A nanobody against a CopC domain-containing protein

The target was a CopC domain-containing protein from Shimia.

Target sequence: MKFLATILSGALLTAGAAGAQEFNCTFPKQGVNSWIRGQIIVKFDPATQTASVFDSLINQEFGAPIAAKVSTNNDKRLTVRWRLRNVQTRLGFAPSIDYTLSYLKQTGQANANAIAPLVDEPTRSPFSPGQYSAGGSCAPR

Starting nanobody, numbered sequentially along the chain: QVQLVESGGGLVQVGGSLRLSCVVSGSTSFPYSRGWYRQAPGKRREMVADISVFESATYAGSVKGRFTISRDNAKKTSYLQMNNVKPEDTGVYYCRLISNGVYWGQGTQVTVSS

Predicted starting complex, target first:
Amino acid sequence: MKFLATILSGALLTAGAAGAQEFNCTFPKQGVNSWIRGQIIVKFDPATQTASVFDSLINQEFGAPIAAKVSTNNDKRLTVRWRLRNVQTRLGFAPSIDYTLSYLKQTGQANANAIAPLVDEPTRSPFSPGQYSAGGSCAPR
Amino acid sequence: QVQLVESGGGLVQVGGSLRLSCVVSGSTSFPYSRGWYRQAPGKRREMVADISVFESATYAGSVKGRFTISRDNAKKTSYLQMNNVKPEDTGVYYCRLISNGVYWGQGTQVTVSS
């Protein structure tokens, strides 16, 4: 392989156009109004080692994808993180909510977590942070 | 309700250019993918171009280098710029949206004449 001889070839490619990858991540138990949405799309660009994310909550807040931080990227796992602020949903209001999505490359398994300090949600204590999790999977687009 | 409306179709000479537009009306919660498909008489509908919300575009091999897809999220519109058209580009062009569901336009005719 080594295509390490990257330059050559193997045709296979220039880094930029061929390298960027979009993953469709689904979390089937999540409802349409959950803090972790049931579908999250992640774009990862290996040439720049950057990521961006899009889901229906990000669409509501921004109308477009937002940057995500790559916290882990190795042969087995890609983990990305992003933060939303001042988010109003039918569940309540989150001054801040921090998301982590981790995807296992060999199996497609994914986990998403969200921590919302000081979330104002009628069914939750105001003295403890909202903590949410979801299991699911990602597949290349 | 969500509706997709194509415009810009018509008659164009071989080697000419045409720009198709597709406007989405109604509310969409997750407008991830917008695309263009075409169908010539007697043939199956085939993908022409697709563009993700990240503006990553893909094309059928037969149109690469001649057609360009783009999208304007604020106007809820996608565009297909068709350059250097050929007789085999003749057909009905349909726009498609993937969001919380899959939506199709009614189609617009493109006819390439010599």

All structures and binding outcomes here were predicted, not measured.

The p.Asp50Glu/p.Ser52Thr/p.Asn100Asp variant, set against the starting design, was predicted to bind tighter. In the binder's CDR2, Glu50 kept the salt bridge to target Arg141, while Thr52 kept the hydrogen bond to target Glu22 and added packing against it, plausibly through its extra methyl group. Binder position 100, in CDR3, had no lasting contact before or after. The credit could not be divided among the changes, and all three went forward in the new incumbent.

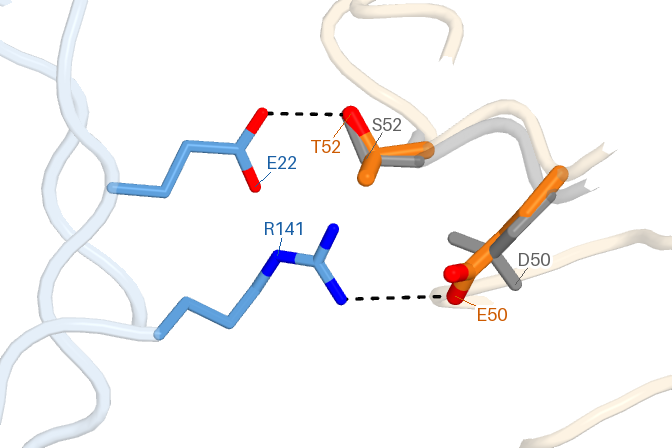
The p.Ser52Thr and p.Asp50Glu changes, with old side chains in gray, new ones in orange, and target Glu22 and Arg141 in blue. Dashes in these pictures mark polar contacts in a single prediction; only those that persist from model to model count as bonds in the text.

With p.Pro31Leu engineered into it, the binder was modelled as a far looser partner. Pro31, in CDR1, had rested against target Phe54 and Asn59, and with leucine there the complex could not be placed reliably. Proline restricts the backbone, so its ring may have been shaping the loop as well as providing contact.

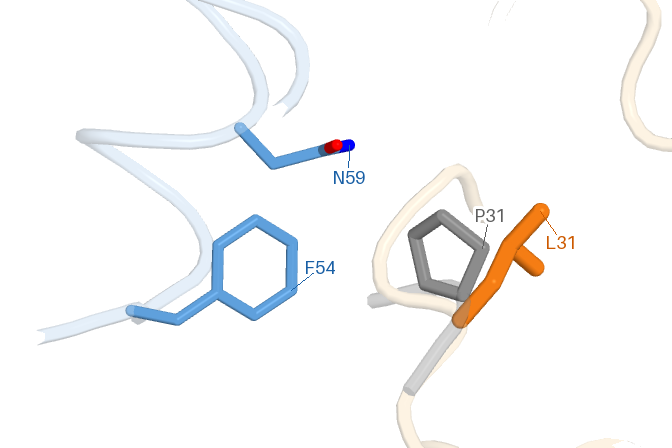
The p.Pro31Leu change with target Phe54 and Asn59.

For p.Ser29Thr/p.Pro31Ile/p.Phe54Trp, predicted binding showed a large loss relative to the incumbent. Binder Ser29 had made a backbone hydrogen bond to target Asn59. Binder Phe54 had nestled among target Glu22, Ile41, Lys43, Ser52, Val53, Phe54 and Pro65, with a backbone hydrogen bond to Lys43. No dependable docking arrangement emerged. Tryptophan may have been too large for that site, but losing binder Pro31 could have been enough.

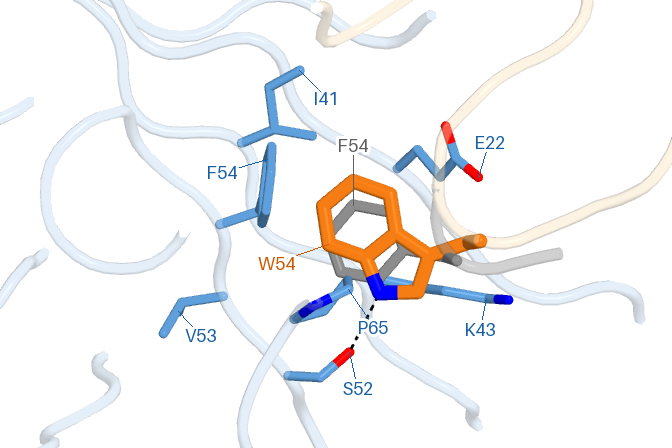
The p.Phe54Trp change amid target Glu22, Ile41, Lys43, Ser52, Val53, Phe54 and Pro65.

The p.Glu55Gly variant and the incumbent were predicted to bind about equally. Neither glutamate nor glycine at this CDR2 position engaged the target consistently, which probably explains why the side chain was dispensable. The change was not kept.

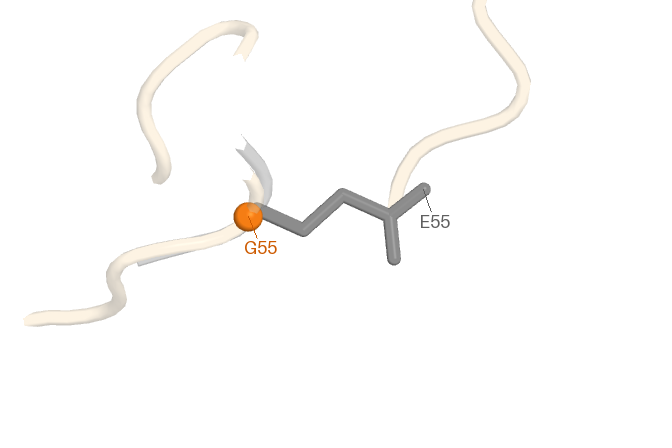
The p.Glu55Gly change, with no target residue near enough to draw.

Once p.Val102Asp was introduced, the target had a tighter predicted partner. This CDR3 position of the binder made no persistent contact as either valine or aspartate, so the contacts did not explain the gain. Asp102 became part of the incumbent.

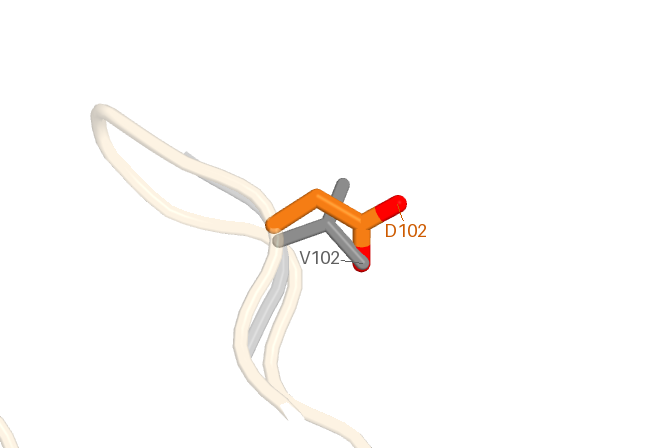
The p.Val102Asp change, with no target residue within drawing range.

Computed binding for p.Val53Thr came out far below that of the incumbent. Binder Val53, in CDR2, had lain against target Phe54 and Pro65, and threonine still did, while binder Phe30 picked up a contact with target Ser56. Threonine has nearly the shape of valine but trades a methyl for a hydroxyl, so the likely cost was a polar group pressed onto a hydrophobic patch with no hydrogen bond to compensate.

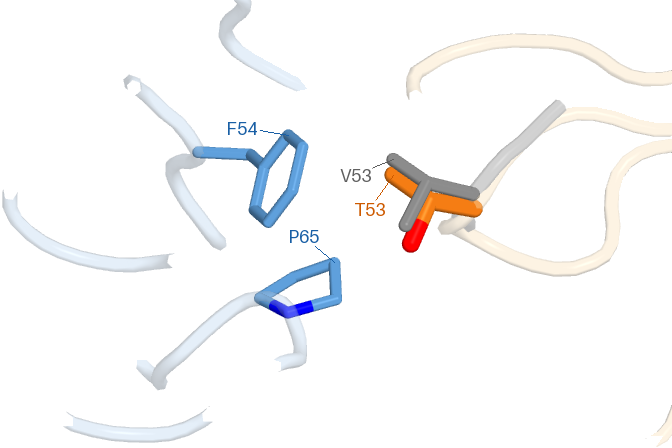
The p.Val53Thr change beside target Phe54 and Pro65.

Tried again, now against the incumbent carrying Asp102, p.Pro31Leu was predicted to bind far more weakly. Leucine did not maintain proline's contacts with target Phe54 and Asn59. Over in CDR2, binder Phe54 also lost its backbone hydrogen bond to target Lys43 and its packing against target Phe54. Effects in a different loop suggested that the proline helped seat the binder as a whole.

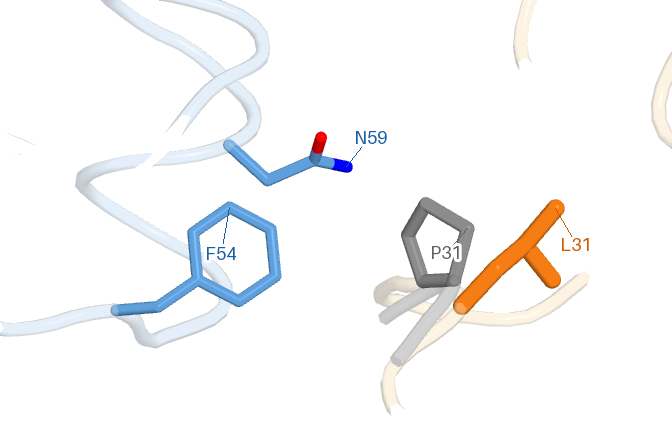
The p.Pro31Leu change, again shown with target Phe54 and Asn59.

Putting p.Ser29Phe into CDR1 made the binder a much looser partner in the prediction. The backbone hydrogen bond to target Asn59 survived and the ring gained no steady contact, so the contacts offered no clear cause. A bulky aromatic may simply have suited this part of the loop less well than a small polar residue.

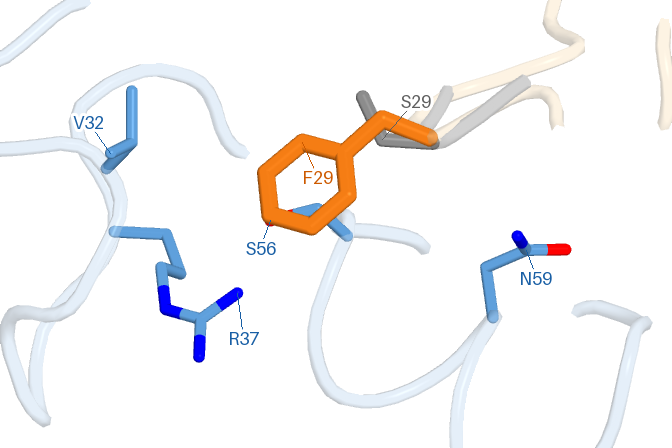
The p.Ser29Phe change with target Val32, Arg37, Ser56 and Asn59.

For p.Tyr32Leu, the result was a large loss in predicted binding. Binder Tyr32, in CDR1, had hydrogen-bonded to target Glu22 and Arg141 while leaning on Ile41 and Arg141. Leucine retained only the Ile41 contact, and a new contact between binder Phe30 and target Ser56 did not make up the difference. This partly charged site appeared to need the reach and hydroxyl of tyrosine.

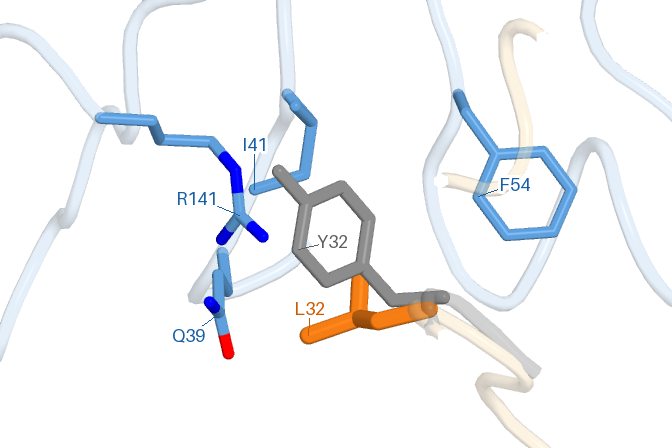
The p.Tyr32Leu change, with the old binder laid onto the new pose, near target Gln39, Ile41, Phe54 and Arg141.

Compared with the incumbent, the reversion p.Glu50Asp was expected to bind about the same. Either acid on the binder formed the salt bridge to target Arg141. This suggested that the first variant's gain owed more to Thr52 or Asp100, although neither was introduced alone. Glu50 stayed.

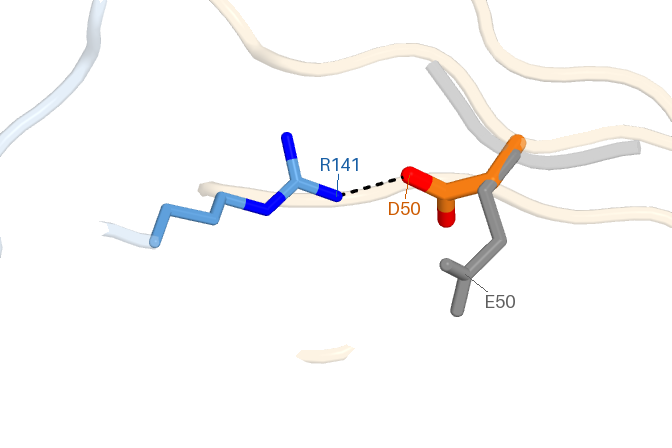
The p.Glu50Asp change beside target Arg141.

With p.Phe30Leu built in, the binder was modelled as an essentially unchanged partner. Leucine at this CDR1 position covered target Gln39, Ile41, Phe54 and Asp55, just as phenylalanine had. Hydrophobic bulk therefore seemed to matter more here than aromaticity. The incumbent kept Phe30.

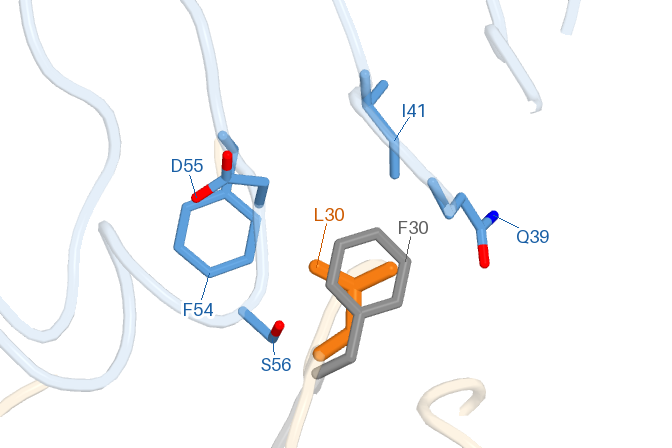
The p.Phe30Leu change among target Gln39, Ile41, Phe54, Asp55 and Ser56.

Predicted binding for p.Thr28Val showed a gain over the incumbent. Binder Thr28, in CDR1, had only grazed target Asn59, whereas Val28 made a backbone hydrogen bond to it. Meanwhile, binder Phe54 gave up its backbone hydrogen bond to target Lys43. Valine's side chain cannot hydrogen-bond, so it presumably acted by shifting how the main chain lay. Val28 was carried forward.

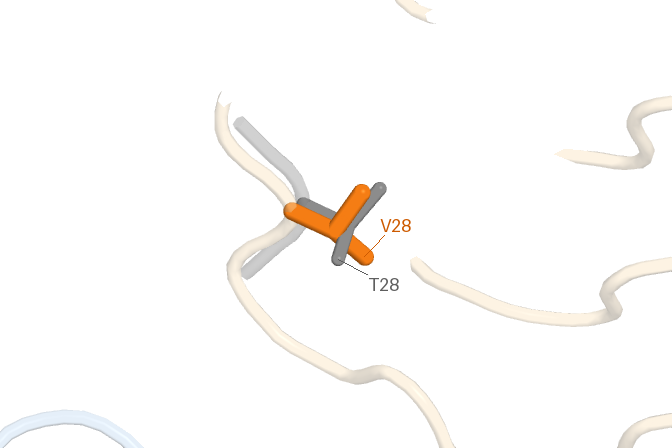
The p.Thr28Val change, drawn without any target residue.

Against this incumbent, the p.Thr52Lys variant was computed to bind far more weakly. Binder Thr52 had both touched and hydrogen-bonded to target Glu22, but lysine, despite its complementary charge, found no stable partner. Binder Glu55 came close to Glu22, putting like charges together. Binder Val28 lost its hydrogen bond to target Asn59, Pro31 its packing against target Phe54, and Tyr32 its hydrogen bond to target Arg141, although binder Phe54 regained its backbone bond to target Lys43. The long side chain probably could not fit where a short one had, and unsettled both loops.

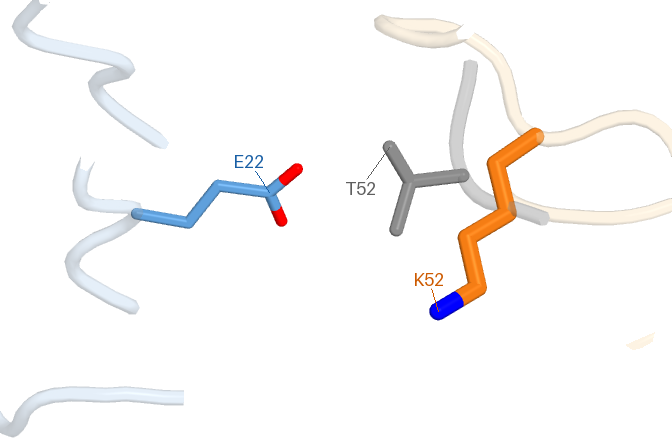
The p.Thr52Lys change beside target Glu22.

When p.Ser29Ile/p.Tyr32Trp/p.Ser56Pro was engineered in, the prediction was a far looser partner, with no trustworthy placement on the target. Each of the replaced binder residues had made hydrogen bonds: Ser29 a backbone bond to target Asn59, Tyr32 to target Glu22 and Arg141, and Ser56, in CDR2, to Glu22 as well. Stripping hydroxyls from around Glu22 was a plausible cause, but no single change could be blamed.

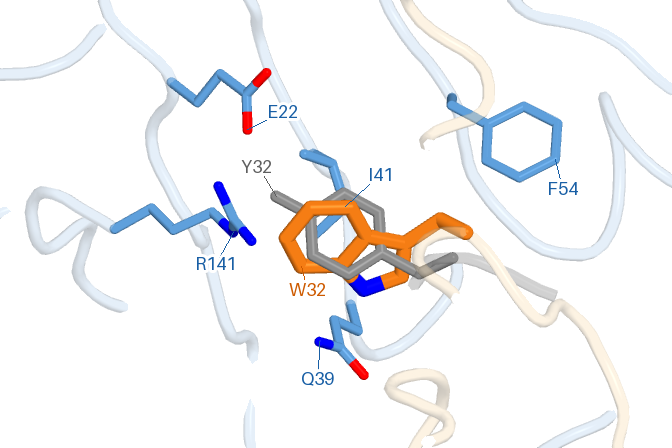
The p.Tyr32Trp change with target Glu22, Gln39, Ile41, Phe54 and Arg141.

For p.Tyr32Trp/p.Glu50Asp/p.Glu55Gly, modelled binding showed a loss relative to the incumbent. Binder Trp32 lay against target Ile41, Phe54 and Arg141 but lacked tyrosine's hydrogen bonds. Binder Asp50 formed a salt bridge to target Arg141, which Glu50 no longer held steadily in the incumbent, and position 55 stayed out of contact. Binder Thr52 gained packing against target Arg141, binder Phe54 exchanged contact with target Phe54 for target Val42, and binder Val28 lost its bond to target Asn59. The changes at 50 and 55 had each been neutral in earlier incumbents, which pointed to tryptophan without proving it responsible.

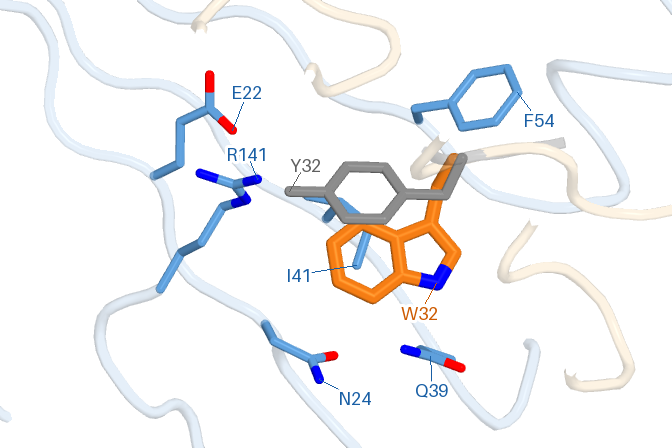
The p.Tyr32Trp change with target Glu22, Asn24, Gln39, Ile41, Phe54 and Arg141.

The p.Ser29Gly/p.Pro31Arg/p.Phe54Tyr variant, set against the incumbent, was predicted to bind far more weakly. Its position on the target was too uncertain for new contacts to be read. Adding glycine and removing proline may have slackened CDR1 where it had met target Asn59 and Phe54, while tyrosine brought a hydroxyl to the closely surrounded site of binder Phe54. These effects could not be separated.

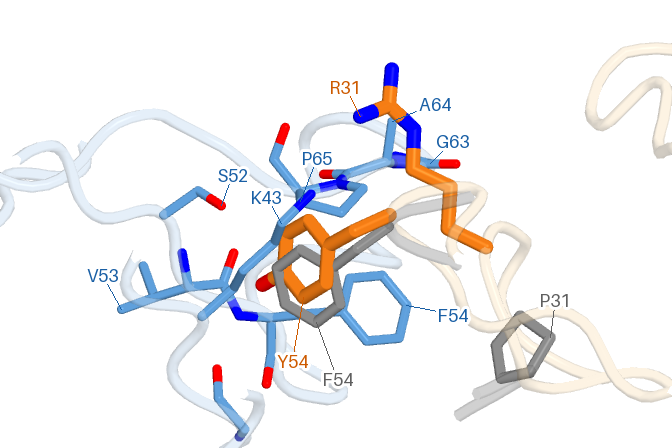
The p.Phe54Tyr and p.Pro31Arg changes, with the variant laid onto the earlier design's pose, near target residues including Ile41, Lys43, Phe54 and Pro65.

The best design overall was the incumbent carrying p.Thr28Val/p.Asp50Glu/p.Ser52Thr/p.Asn100Asp/p.Val102Asp. It was predicted to bind far better than the starting nanobody, with a confidently modelled interface.

Final sequence: QVQLVESGGGLVQVGGSLRLSCVVSGSVSFPYSRGWYRQAPGKRREMVAEITVFESATYAGSVKGRFTISRDNAKKTSYLQMNNVKPEDTGVYYCRLISDGDYWGQGTQVTVSS

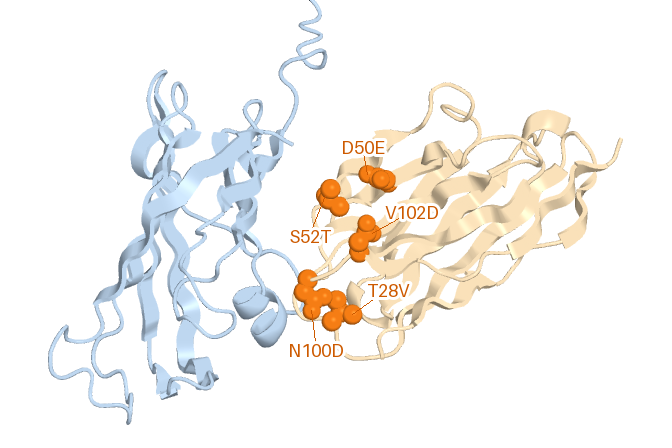
The whole final complex, with the target in pale blue, the binder in pale orange and the side chains that differ from the start as orange spheres.

Taken together, the predictions favored a binder that used CDR1 and CDR2 to cover the hydrophobic surface around target Ile41, Phe54 and Pro65. On the binder, that meant a sizeable nonpolar residue at 30, where phenylalanine and leucine served equally, proline at 31, and nonpolar valine at 53. Binder Phe54 was extensively packed and looked worth keeping, although it was only ever replaced together with Pro31 and Ser29.

For the polar part of the site, the predictions favored hydroxyl-bearing Tyr32, Thr52 and Ser56 on the binder around target Glu22, with Tyr32 also reaching target Arg141. Binder Val28 and a small Ser29 went with backbone hydrogen bonds to target Asn59. Either acid served at binder position 50, and aspartate was preferred to valine at 102 for reasons the contacts did not reveal. The changes to avoid in the binder were removing Pro31, giving up tyrosine at 32, and placing a bulky residue at 29, a long basic one at 52 or a polar one at 53.